# Nanobody recognition of a winged helix-turn-helix regulator

The target was a bacterial winged helix-turn-helix transcriptional regulator.

Target sequence: MEDVRRLKAGIFQALAHPTRLAILELLGEGELPVGAILERLGIEQANASQHLSTLRARRVVSNRKEANQVFYSVRDPLLLEVLDIMRRYAKAHLEEDVALLQELKAEVGSRSSARRRALGGRRRRVIRTPARRAPAARGKT

Starting nanobody, numbered sequentially: QLQLVESGGGLVQAGGSMRLSCAASRNIYNFLMGWHRQAPGKQRELVAKIISALTNYADSVKGRFTISRDNTKNTVYLQMNSLKVEDTAVYYCAAENLARGVIYWGQGTQVTVSS

The predicted pose of the binder on its target:
């Protein structure tokens, strides 16, 4: 129990950097050589090497050598599901905040809309459900 | 870009079996692979999904359908047993890039279960 908590915490700590998340996004469809990671992120080799080492130390990614290249891949794609859940969580809360701002703008709008009485009659707006995937039939796992 | 091509659909009698295949144009190891279906006049629904060693099924197909994949062939399968008339639908293969939330869809294959 406690050992599992420490393991989970270490994995989350490895994920807690924008560059490392970007690396994992690039690896989302398969392995890439280090050179492609550098090029796509526009980062220096030393910086990429440090982040890749951090991810590898927690077994989030694995590498292999082939000829003169080192390839990195996500060790287990189940981790990508965790990233997807976090993305959906963040999006839902952002959409909630946008909906609230739109409601506040409507209340301040040029129409005093029957003034005070109308203010008493204005209805509290319900945050709309996060965008559904079209044409997907299922939500994210 | 990832392309998916379903095959194996057709007409089958109730109680029968059928296996669908989905050939991908690239390696699918990192994708959440799934089968969805859409009956006439109904919303598209998830049937089965697989990622890593984990599978998940809609309640309506549990025990009758099995999703599997062969990463060396870039292919996902749906084995459908004990078919019922209500399984009649267009079946779609889906591959989801979970890092970015992008979903690739096949064009679908018709499955018709006759009584």

All structures, and all gains or losses in binding, were computed rather than measured.

## Step 1: Tyr29Arg/Asn97Leu

Tyr29Arg/Asn97Leu moved predicted binding upward and became the baseline. In CDR1, arginine kept tyrosine's contact with target Pro77 and extended its hydrogen bonding from the backbone of target Arg75 to that of Val74. In CDR3, Leu97 lay against target Glu29 without asparagine's hydrogen bond. The pose shifted, and binder Arg26 lost its salt bridge to that glutamate. Arginine suits exposed backbone carbonyls, but neither mutation could be credited alone.

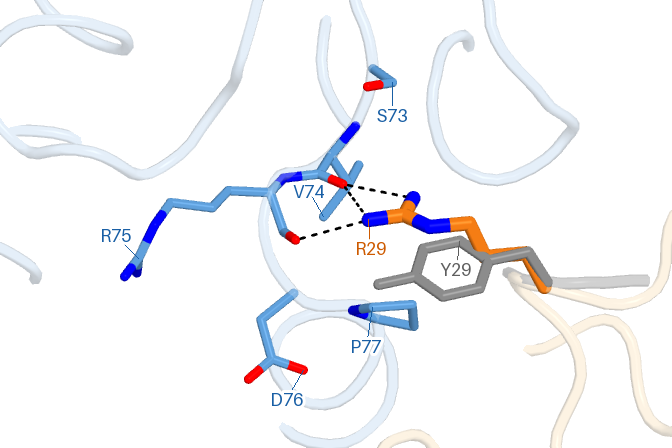
Tyr29Arg beside target Val74, Arg75 and Pro77, with the old side chain gray, the new one orange and target residues blue. Dashes in these pictures mark polar contacts in a single prediction; the text goes by what most predictions agree on, which may be fewer bonds.

## Step 2: Arg29Trp/Asn30Tyr

If tested, Arg29Trp/Asn30Tyr was expected to fall far behind the baseline. The rings touched target Pro77 and Gly30, respectively, but the hydrogen bonds to target backbone disappeared: arginine's to Val74 and Arg75, and asparagine's to Leu27 and Gly28. Aromatic bulk apparently could not replace them.

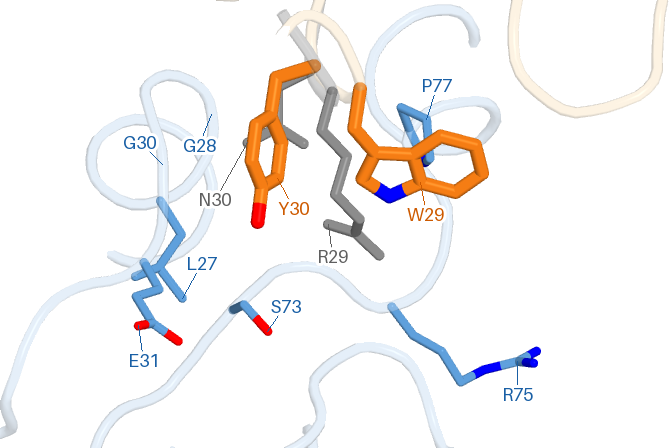
Arg29Trp/Asn30Tyr near target Leu27, Gly28, Gly30 and Pro77.

## Step 3: Arg29Tyr/Asn30Gly

According to the model, Arg29Tyr/Asn30Gly probably impaired recognition severely. The variant could not be placed reliably, so its contacts were unknown. Removing the same backbone-binding side chains as in step 2 was a plausible cause.

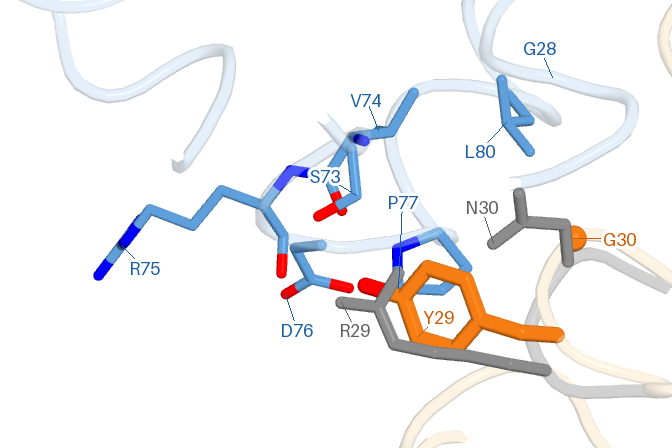
Arg29Tyr/Asn30Gly laid onto the baseline pose, near target Gly28, Arg75 and Leu80.

## Step 4: Arg29Asn/Ala99Arg

The Arg29Asn/Ala99Arg variant's predicted affinity decreased sharply, and no dependable pose emerged. Asparagine may have been too short to reach the backbone of target Val74 and Arg75, while arginine may have fitted poorly where alanine had met target Gly28.

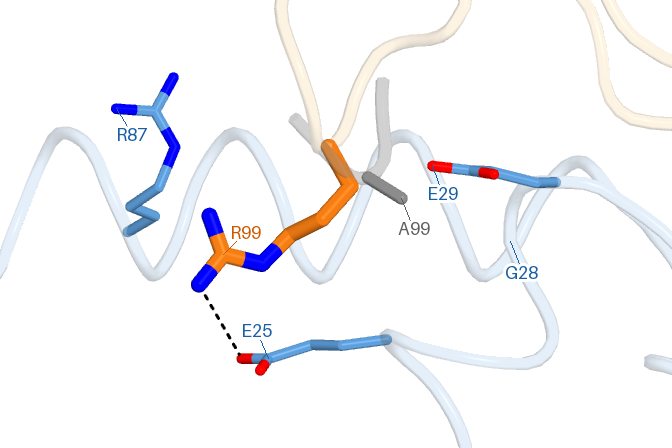
Ala99Arg near target Glu25, Gly28, Glu29 and Arg87.

## Step 5: Arg26Tyr/Ser52Lys

Arg26Tyr/Ser52Lys sent computed binding steeply downward. In the baseline, binder Arg26 hydrogen-bonded to the backbone of target Glu29, while Ser52 in CDR2 bonded to target Asp76 and touched Leu78. Lysine's charge might have suited the aspartate, but its length perhaps did not; the variant's placement was too uncertain to tell.

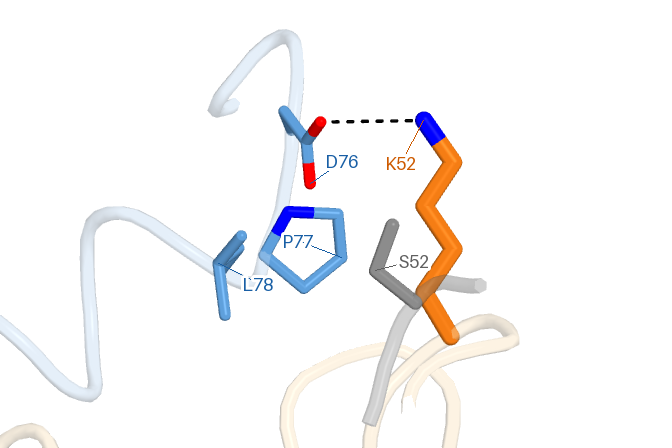
Ser52Lys beside target Asp76, Pro77 and Leu78.

## Step 6: Arg29Ala/Glu96Gln

Arg29Ala/Glu96Gln was expected to trail the baseline in a test. Ala29 only grazed target Pro77 and lacked arginine's backbone bonds. Gln96 removed a negative charge near target Asp84, but also a salt bridge to target Arg88. Any relief from repulsion seemed outweighed by the losses.

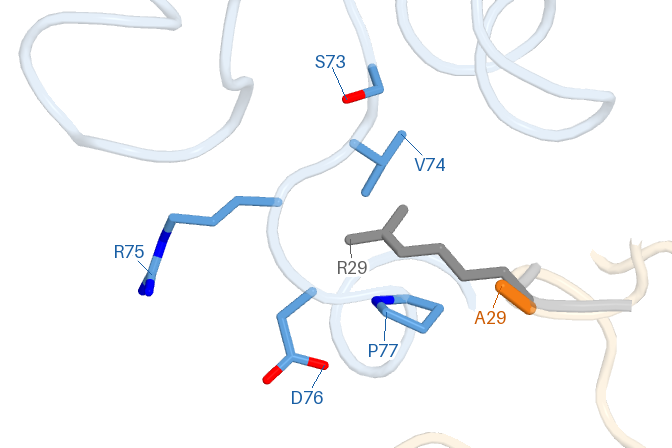
Arg29Ala beside target Val74, Arg75 and Pro77.

## Step 7: Arg29Asn/Leu98Phe

In the model, Arg29Asn/Leu98Phe probably weakened recognition. Asn29 lacked the bonds to target Val74 and Arg75 and scarcely reached Pro77. Phe98 covered target Leu80, Glu81 and Asp84 as leucine had, but its backbone no longer bonded to target Arg87. The larger ring found no new partners.

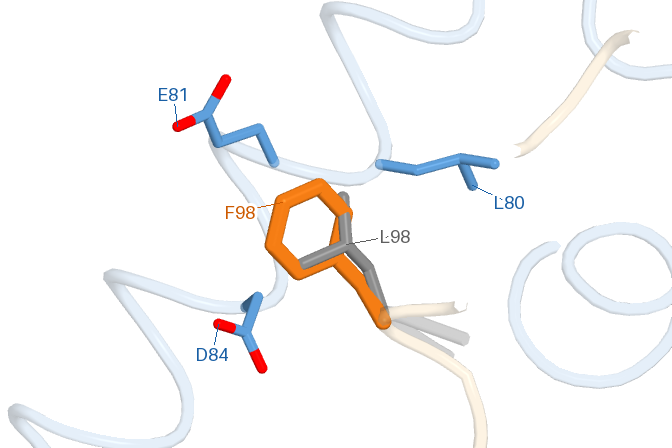
Leu98Phe against target Leu80, Glu81 and Asp84.

## Step 8: Met33Val/Ala99Leu

The modelled affinity of Met33Val/Ala99Leu increased, and both mutations were carried forward. Where alanine had touched target Gly28, Leu99 reached target Glu25, Leu83 and Asp84, and its backbone hydrogen-bonded to Asp84 and Arg87. Binder position 33 made no consistent contact before or after. Leucine filling space between target helices was therefore the likelier explanation, although an indirect effect of valine remained possible.

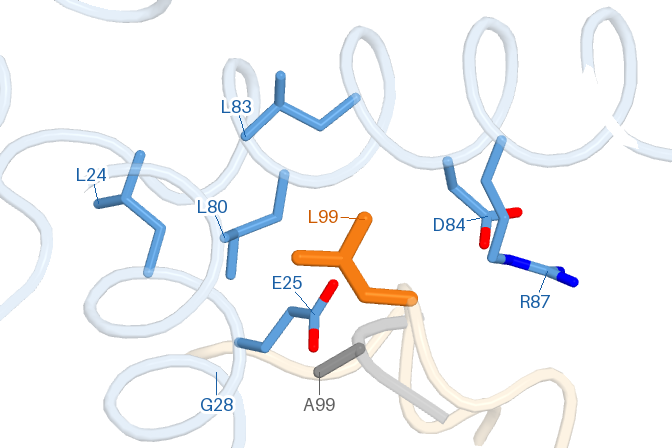
Ala99Leu among target Glu25, Gly28, Leu83, Asp84 and Arg87.

## Step 9: Arg29Tyr/Leu97Glu

With Arg29Tyr/Leu97Glu, predicted binding turned sharply downward. Tyr29 kept contact with target Pro77 but not arginine's backbone bonds. Glu97 lay against target Glu29 as leucine had, now bringing like charges together. Both changes plausibly contributed.

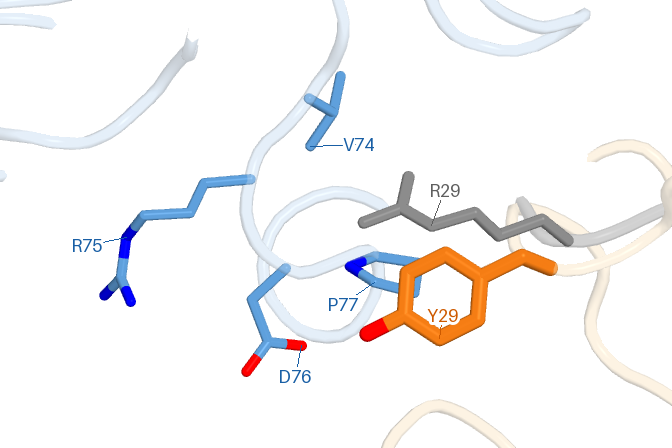
Arg29Tyr beside target Val74, Arg75 and Pro77.

## Step 10: Asn30Ser/Leu97Arg

If tested, Asn30Ser/Leu97Arg was predicted to finish far behind the baseline. Arg97 added a salt bridge to target Glu29 and a hydrogen bond to the backbone of Glu25. The shorter Ser30, however, lost the bond to the backbone of target Leu27 and merely brushed Gly28 and Leu80. Matching charges apparently could not make up for losing asparagine's fit.

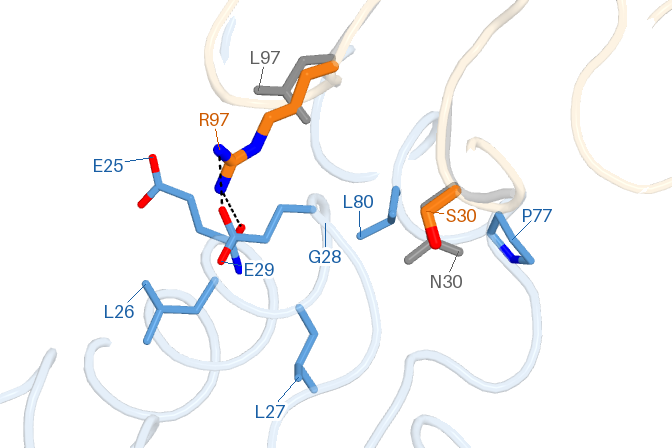
Asn30Ser/Leu97Arg near target Glu25, Leu27, Glu29 and Leu80.

## Step 11: Arg29Lys/Leu98Ile

The model indicated that Arg29Lys/Leu98Ile probably impaired recognition. Lys29 retained target Val74, Arg75 and Pro77, and Ile98 retained target Leu80, Glu81 and Asp84, so their own contacts did not explain the decline. The pose shifted, however, and binder Leu99 lost its backbone bond to target Asp84, suggesting that even conservative mutations could disturb neighbors.

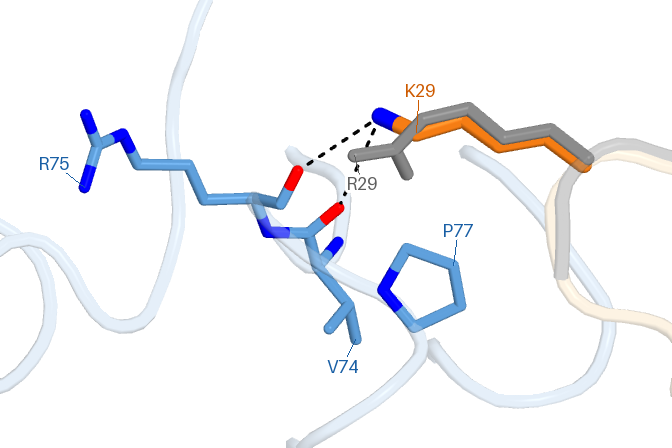
Arg29Lys near target Val74, Arg75 and Pro77, with the old binder laid onto the new pose.

## Step 12: Leu97Asn/Gly101Ala

The computed affinity of Leu97Asn/Gly101Ala decreased. Asn97 regained its hydrogen bond to target Glu29, and binder Arg26 its salt bridge. Ala101 lost glycine's faint contact with target Arg87, while binder Leu99 disengaged from target Asp84. That loss may have outweighed the polar gains.

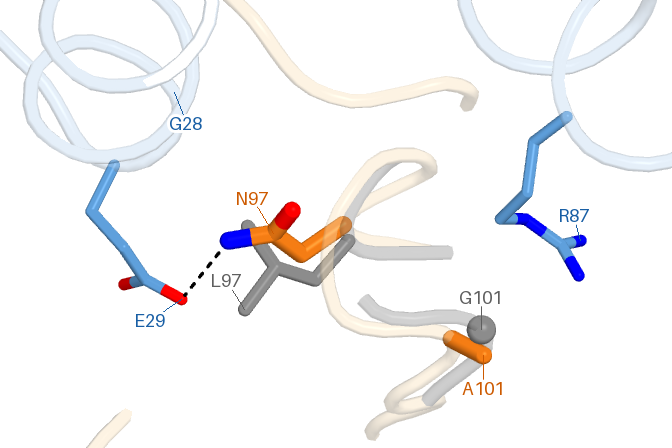
Leu97Asn/Gly101Ala near target Gly28, Glu29 and Arg87.

## Step 13: Ile51Trp/Arg100His

Ile51Trp/Arg100His drove predicted binding far downward and left no trustworthy pose. Binder Ile51 had rested against target Pro77 and Leu78, where tryptophan may have been too bulky. Replacing binder Arg100, whose charge lay near target Arg40, did not rescue the pair.

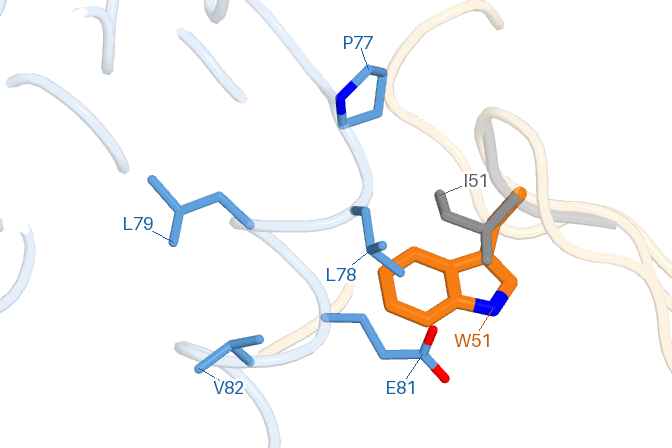
Ile51Trp laid onto the baseline pose, near target Pro77, Leu78 and Glu81.

## Step 14: Leu97Trp/Leu99Ile

In a test, Leu97Trp/Leu99Ile was expected to come out behind the baseline. Trp97 simply kept leucine's contact with target Glu29. Ile99 retained target Glu25 but lost Leu83, Asp84 and Arg87, including the hydrogen bonds from its own backbone. Branching nearer the main chain perhaps suited this site less well.

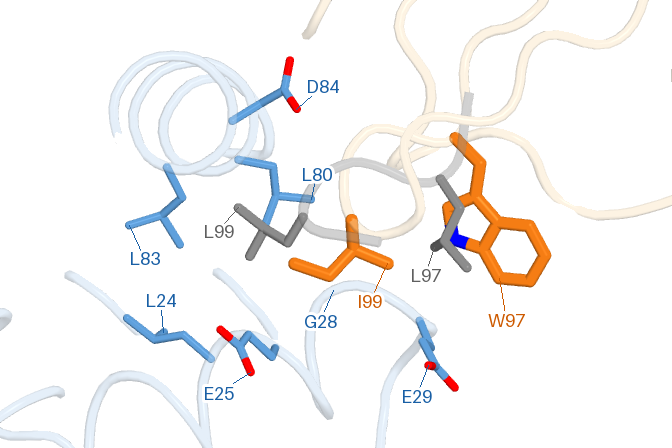
Leu97Trp/Leu99Ile among target Glu25, Glu29, Leu83 and Asp84.

## Step 15: Leu32Lys

According to the model, Leu32Lys probably enhanced recognition, and it joined the baseline. Leucine had hardly reached target Glu81, whereas lysine lay against it and formed a salt bridge. This mutation came alone, so the gain belonged to it, most likely through charge pairing.

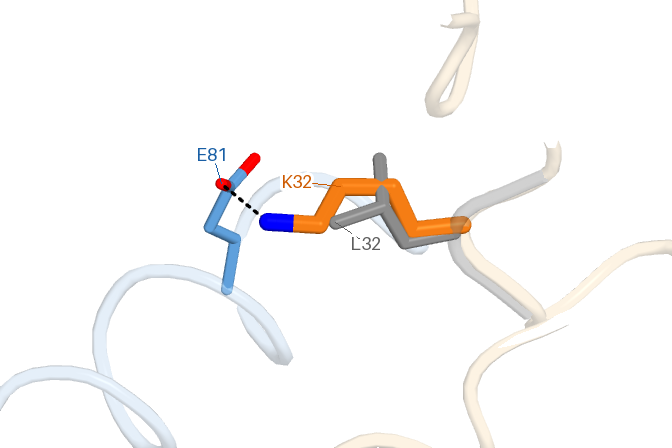
Leu32Lys beside target Glu81.

## Step 16: Ile51Lys/Gly101Gln

The predicted affinity of Ile51Lys/Gly101Gln decreased greatly. Gln101 hydrogen-bonded to target Arg87, which glycine had only skimmed, but Lys51 left target Pro77 and Leu78 for Glu81. Binder Lys32 lost its salt bridge, and binder Ser52 its bond to target Asp76. The new lysine may have competed for the glutamate while giving up a nonpolar patch.

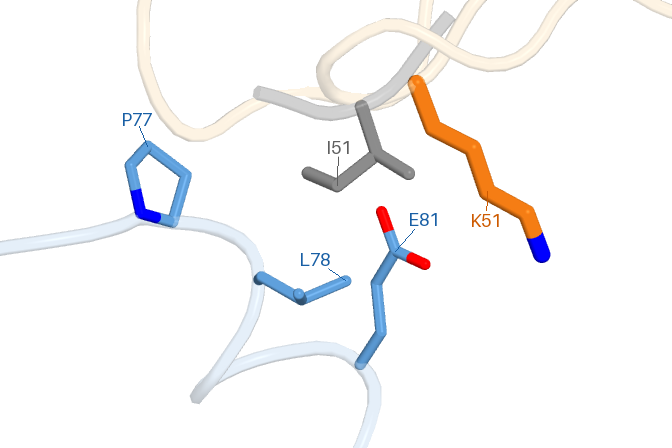
Ile51Lys near target Pro77, Leu78 and Glu81.

## The resulting design and the target's preferences

The best design came from step 15 and carried Tyr29Arg/Leu32Lys/Met33Val/Asn97Leu/Ala99Leu. It was predicted to bind far better than the starting nanobody, with a confidently modelled interface.

Final sequence: QLQLVESGGGLVQAGGSMRLSCAASRNIRNFKVGWHRQAPGKQRELVAKIISALTNYADSVKGRFTISRDNTKNTVYLQMNSLKVEDTAVYYCAAELLLRGVIYWGQGTQVTVSS

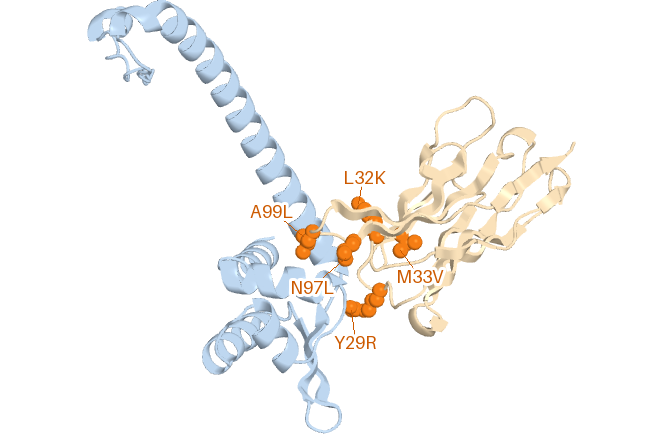
The final complex, with the target pale blue, the binder pale orange and the mutated side chains as orange spheres.

In CDR1, the predictions favored side chains that hydrogen-bonded to target backbone: Arg29 to Val74 and Arg75, and Asn30 to Leu27. They also favored a positive charge at binder position 32, facing target Glu81. In CDR2, they preferred aliphatic Ile51 against target Pro77 and Leu78, and small, polar Ser52 beside target Asp76. In CDR3, they preferred leucines at 97, 98 and 99, spanning target Glu25, Glu29 and the helix from Leu80 to Asp84.

The predictions disfavored replacing binder Arg29 or Asn30, placing bulk or charge at 51 or 52, setting an acid against target Glu29, and exchanging those leucines for aromatics or isoleucine. Because these mutations came in pairs, each warning remained an inference. Across the steps, new polar contacts were favored most clearly when they left the existing fit intact.